A nanobody against the SoxS protein

The target was the SoxS protein of Alphaproteobacteria, in a sequence that may represent a single domain: MLMVEQDGCAYCRMWNADLGPIYPKTPEGKLAPLEHVQLRSDWDSGLEIGPRPVFTPTFILLEGTREVGRIEGYPGEDFFWGLLGMALRSAGADLPQPQ

Its site combined helical residues (Y11, M14, D78, F79, G82, L83 and M86), the strand residue E72, and loop stretches at F55 to P57 and G73 to G76. Much of this surface was nonpolar, with acidic side chains and loop backbone available for polar interactions.

The binder was a nanobody, numbered here sequentially rather than by an antibody scheme, and it began as: QVQLVESGGGLVQAGDSLRLSCAASGRTSSLYAVAWFRQAPGKEREFVAAILWKYDLPYYADSVRGRFTISKDNAKNTVNLRMNSLKSEDTAIYYCAAVSSPNFFGRGRPEDYDYWGQGTQVTVSS

Its CDR2 lay against target residues from D78 to M86, while CDR3 touched the target's loops as well as Y11, M14, D78 and F79. All structures and changes in binding described here were computed from predicted interfaces, and none was measured. Each trial made one swap in the template, meaning the best design up to that point.

The first trial placed R109Y in CDR3, and the variant was predicted to bind about as well as the template. The arginine had only grazed target Y11, and the tyrosine found no lasting partner, although binder F105 gained contact with Y11. The position seemed peripheral, and the swap was not kept.

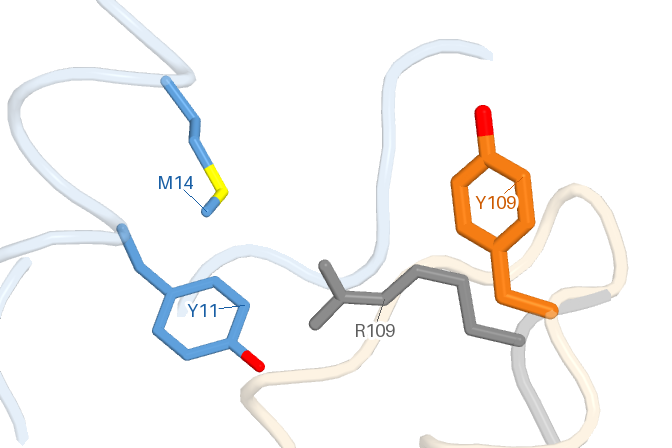
R109Y near target Y11 and M14, with the old side chain in gray, the new one in orange and target residues in blue. Throughout, dashed lines are the polar contacts of just the one model drawn; a bond that most other predictions lack is treated as absent in the text.

R107P, also in CDR3, seemed favorable to predicted binding. The arginine's salt bridge with target D78 gave way to proline packing against D78 and F79. Binder G106 lost its backbone hydrogen bond to target P75, but binder F104 gained one to Y74, and binder F105 met Y11. The proline ring may have supplied a close-fitting surface while restraining the loop in a useful shape. This design became the template.

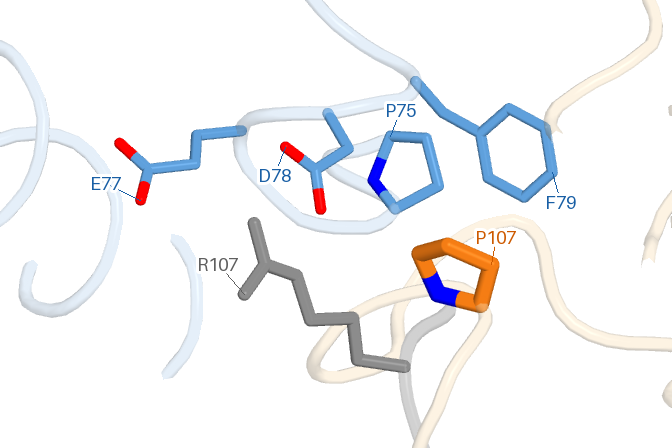
R107P with target P75, E77, D78 and F79.

With P102N in CDR3, modelled binding appeared diminished. The proline had rested on target F55, E72 and G73. Asparagine kept the F55 contact and the backbone hydrogen bond with Y74, but exchanged the remaining packing for a hydrogen bond to the E72 backbone. That bond apparently did not make up for the ring, and proline stayed.

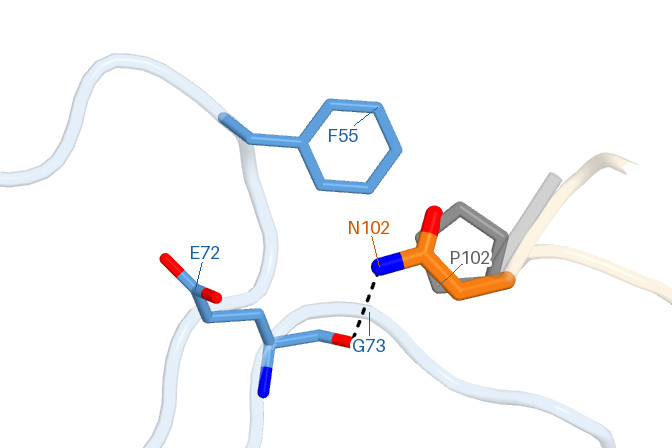
P102N with target F55, E72 and G73.

There was reason to expect that N103F, at the next CDR3 position, would weaken binding. The asparagine had hydrogen-bonded to the backbone of target T56 and Y74, which a phenyl ring cannot do. Phenylalanine still touched Y11 and G73 and added packing on F55 and T56, but binder P102 lost F55 and E72, and binder F104 lost its bond to Y74. The larger side chain probably made its contacts at its neighbours' expense.

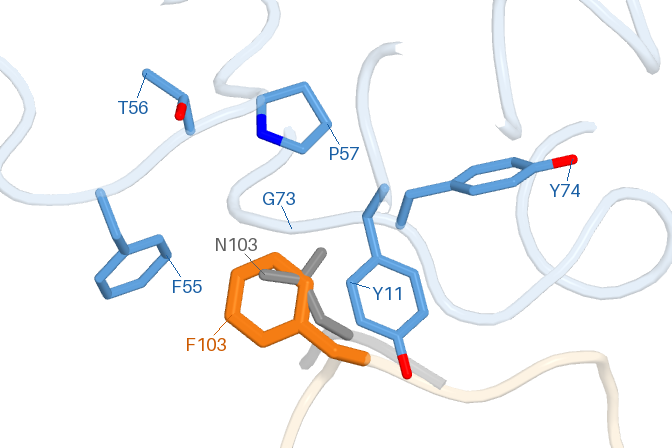
N103F with target Y11, F55, T56, P57, G73 and Y74.

Carrying P107V, the binder was predicted to hold the target more loosely. Valine touched target F79 but not D78, and binder F104 lost both its packing on F79 and a backbone hydrogen bond with G76. A nonpolar side chain of similar size thus seemed unable to support the loop as proline had.

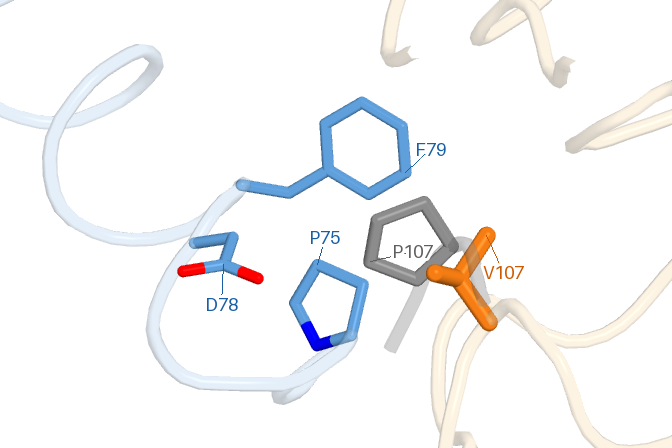
P107V with target P75, D78 and F79.

P107I, when placed in the template, seemed strongly unfavorable to computed binding. Where proline had fitted against target D78 and F79, isoleucine yielded no reliable bound structure, so its contacts could not be read. Like valine, it branches close to the backbone and lacks proline's ring, and its extra bulk may have worsened the fit.

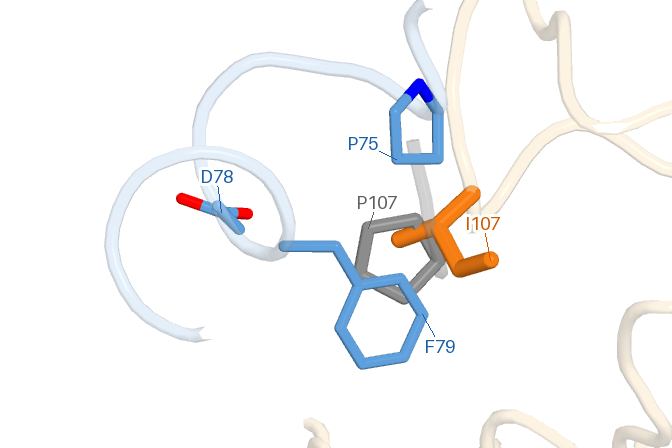
P107I with target P75, D78 and F79.

In the presence of the CDR2 swap Y55A, predicted binding appeared greatly diminished. The tyrosine had covered target L83 and M86, and with alanine the binder could not be placed with confidence. A methyl group was probably too small to cover this hydrophobic stretch of helix, and tyrosine was retained.

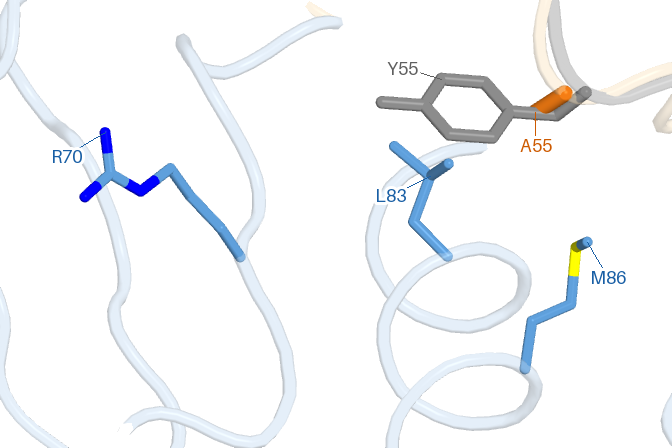
Y55A laid onto the earlier design's pose, with target R70, L83 and M86.

F104Y, in CDR3, was expected to make binding much weaker. Phenylalanine had packed on target P75 and F79 while its backbone bonded to Y74 and G76. The tyrosine variant had no trustworthy pose. Since only a hydroxyl had been added, the likely cause was a lack of room or of a polar partner for it.

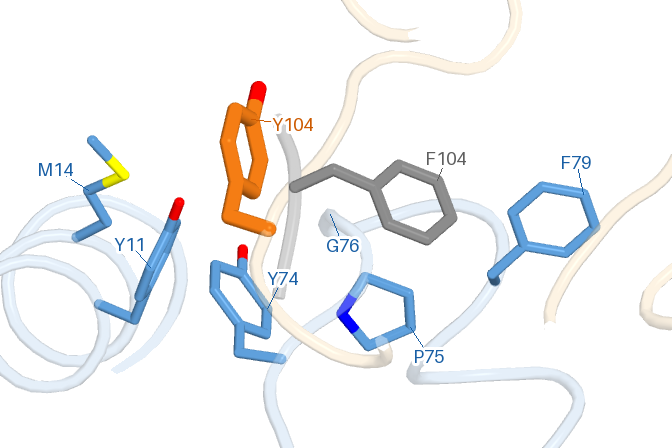
F104Y with target Y11, M14, Y74, P75, G76 and F79.

With F104M, the binder was predicted to grip the target more tightly. Methionine preserved the packing on target P75 and F79 and the backbone bonds to Y74 and G76. Elsewhere, binder P102 lost its bond to Y74 and binder F105 its contact with Y11, so the contacts alone did not explain the gain. A flexible nonpolar chain may simply have fitted more easily than a rigid ring. The swap joined R107P in the template.

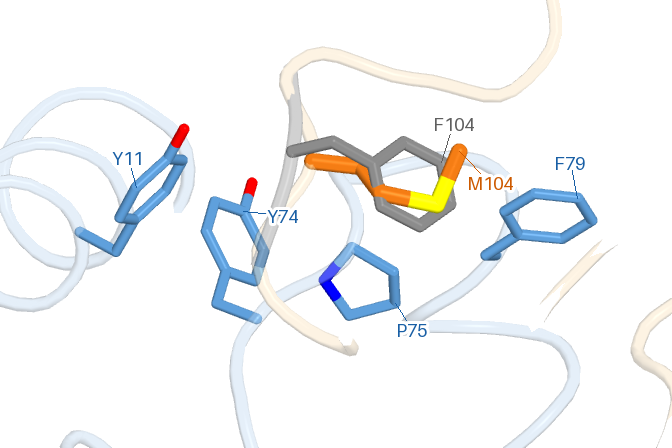
F104M with target Y11, Y74, P75 and F79.

The CDR1 swap Y32N seemed unfavorable to modelled binding. The tyrosine had leaned on target P75, whereas asparagine made no stable contact. Aromatic rings often pack well against proline, and a short amide was presumably a poor substitute.

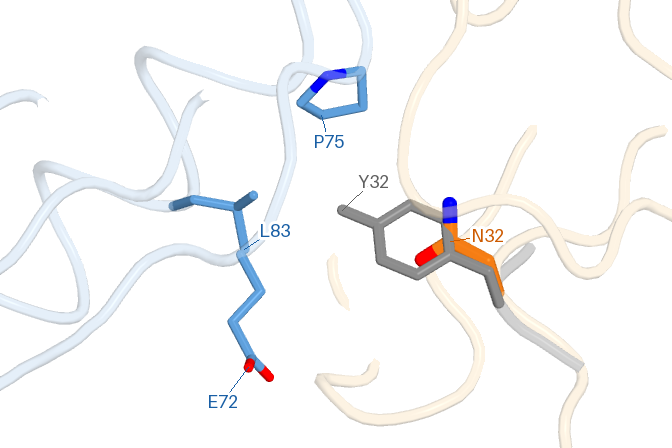
Y32N with target E72, P75 and L83.

With Y32S, computed binding also appeared reduced. Serine gave up the contact with target P75 and formed nothing steady in its place, again suggesting that a small polar residue could not reach this nonpolar surface. The template was unchanged.

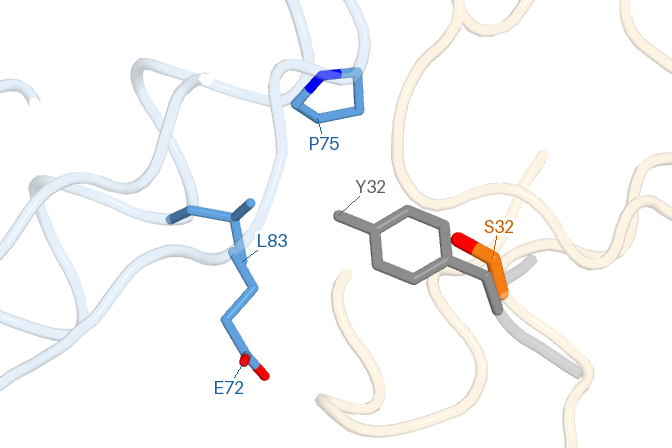
Y32S with target E72, P75 and L83.

There was reason to expect far weaker binding from P102W. The compact proline had sat against target F55, E72 and G73, and no dependable complex emerged with tryptophan. The indole may have been too large for the space, and the loop had also lost a backbone restraint.

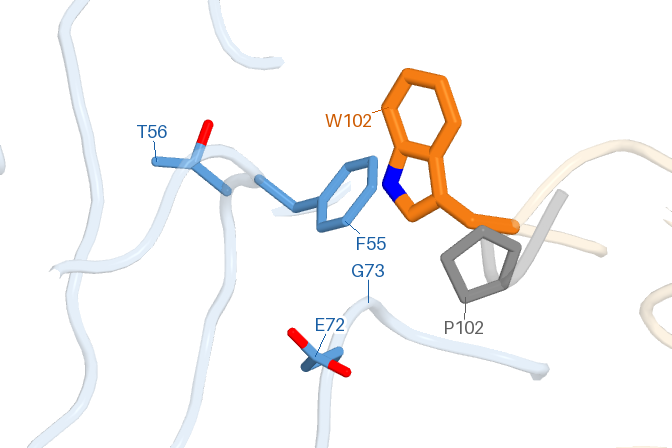
P102W with target F55, T56, E72 and G73.

The binder bearing Y32L was predicted to bind much more loosely. Tyrosine's contact with target P75 had no readable counterpart, because the variant's placement was uncertain. Hydrophobicity alone appeared insufficient here. Branched leucine may have fitted badly where a flat ring had lain, though the contacts did not show why it fared worse than the small polar residues.

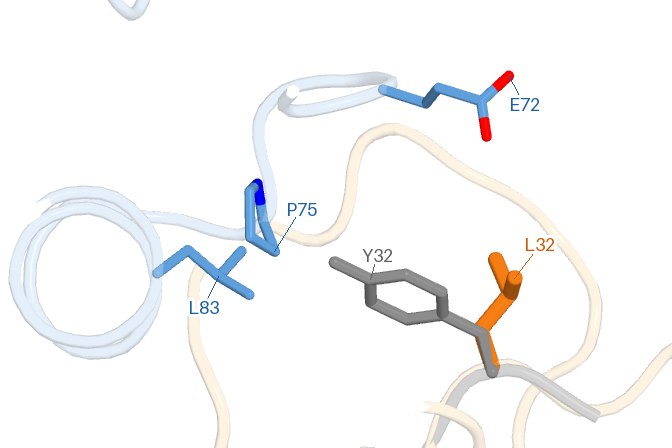
Y32L laid onto the earlier design's pose, with target E72, P75 and L83.

Y32F, placed in the template, seemed favorable to predicted binding. Phenylalanine kept target P75 and extended its packing to F79 and L83, and binder A33 also met F79. In CDR2, L57 lost contact with target L83, and the hydrogen bond from Y59 moved from the side chain of target D78 to its backbone. Removing the hydroxyl while keeping the ring probably let the residue settle further into the hydrophobic patch. The swap was carried forward with R107P and F104M.

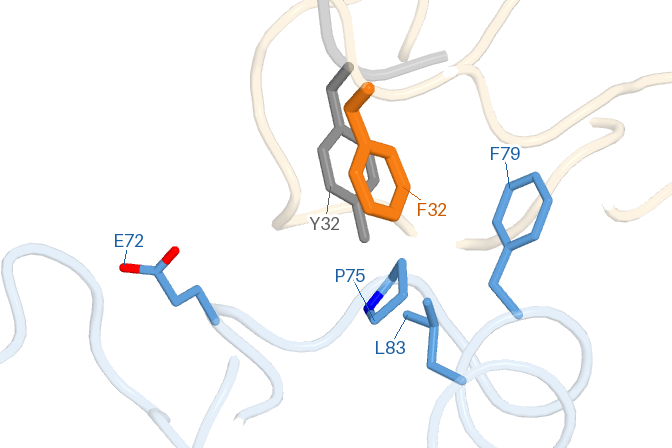
Y32F with target E72, P75, F79 and L83.

In the presence of F105L in CDR3, modelled binding appeared diminished. In this template the phenylalanine touched target Y11 and M14, while leucine reached only M14. The loss of contact between aromatic rings plausibly explained the decline, and phenylalanine stayed.

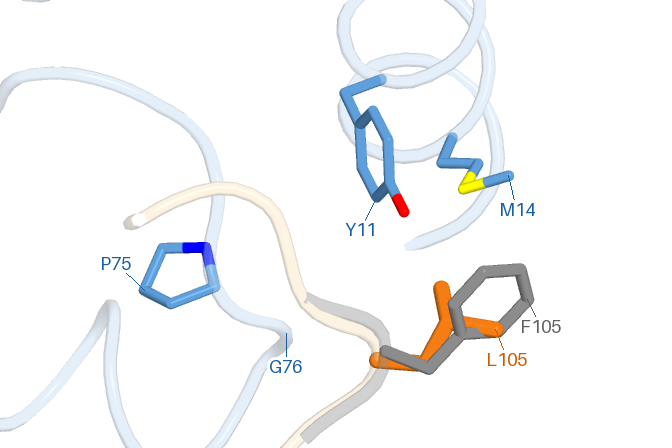
F105L with target Y11, M14, P75 and G76.

P107G was expected to make binding far weaker. Proline's packing on target D78 and F79 shrank to a glancing approach to P75 and F79. Although binder N103 gained contact with G73, binder F32 and A33 both lost F79, and M104 lost its backbone bond to G76. Glycine probably loosened the loop as well as removing surface, with effects that reached CDR1.

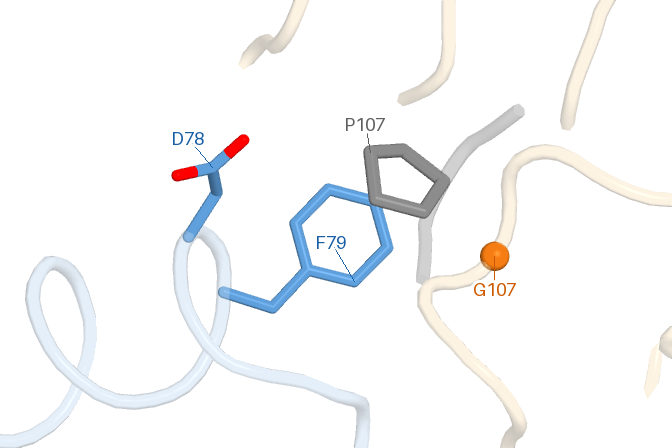
P107G with target D78 and F79.

With P102L, the predicted hold on the target was much looser. Leucine retained target F55 and E72 but not G73, and binder L57 lost M86. These modest changes hardly accounted for so large a decline. Together with the asparagine and tryptophan results, they suggested that proline's particular shape mattered.

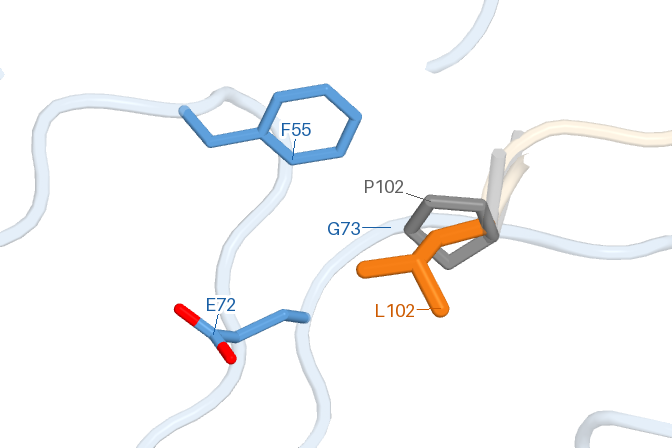
P102L with target F55, E72 and G73.

M104Q seemed highly unfavorable to computed binding. Methionine had lain against target P75 and F79 with its backbone bonded to Y74 and G76, whereas glutamine gave no convincing bound arrangement. The side chains are similar in length and flexibility, so the polar amide was the likely liability, in keeping with the tyrosine result at this position.

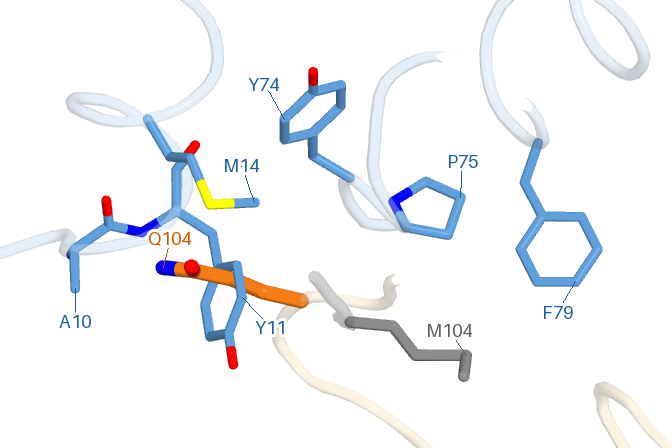
M104Q laid onto the earlier design's pose, with target A10, Y11, M14, Y74, P75 and F79.

The best design overall carried Y32F, F104M and R107P. It was predicted to bind far better than the starting nanobody, through a confidently modelled interface, and its sequence was: QVQLVESGGGLVQAGDSLRLSCAASGRTSSLFAVAWFRQAPGKEREFVAAILWKYDLPYYADSVRGRFTISKDNAKNTVNLRMNSLKSEDTAIYYCAAVSSPNMFGPGRPEDYDYWGQGTQVTVSS

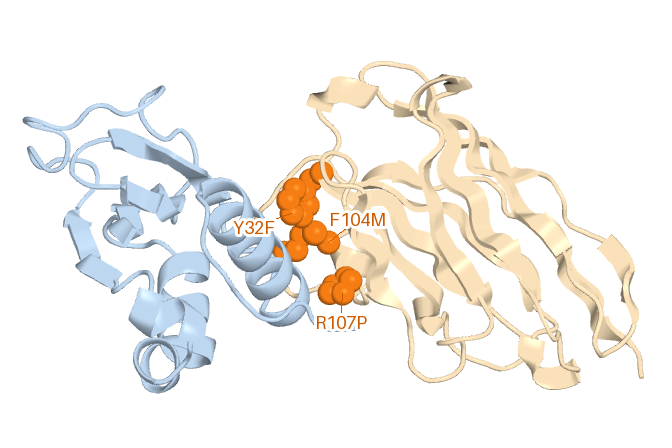
The final complex, with the target in pale blue, the binder in pale orange and the side chains that differ from the start as orange spheres.

Taken together, the predictions favored a binder that covered target P75, F79 and L83 with well-fitted nonpolar side chains: phenylalanine at binder position 32, methionine at 104 and proline at 107. Binder A33, A50, L52 and Y59 completed the surroundings of F79, and Y55 and L57 continued along the helix to M86. In CDR3, the preferred residues also included proline at 102 against target F55, E72 and G73, and an aromatic ring at 105 against Y11 and M14. The polar contacts of the final interface went to target backbone, from N103, Y59 and the main chain of M104, while the salt bridge to D78 was dispensable.

The predictions disfavored polar groups at binder position 104, small polar or branched residues at 32, a bulky ring in place of N103, and the smaller side chains tried at Y55 and F105. They also disfavored every tested replacement of the prolines at 102 and 107, including nonpolar ones, which suggested that this target required the proper shape and loop geometry as much as hydrophobic surface.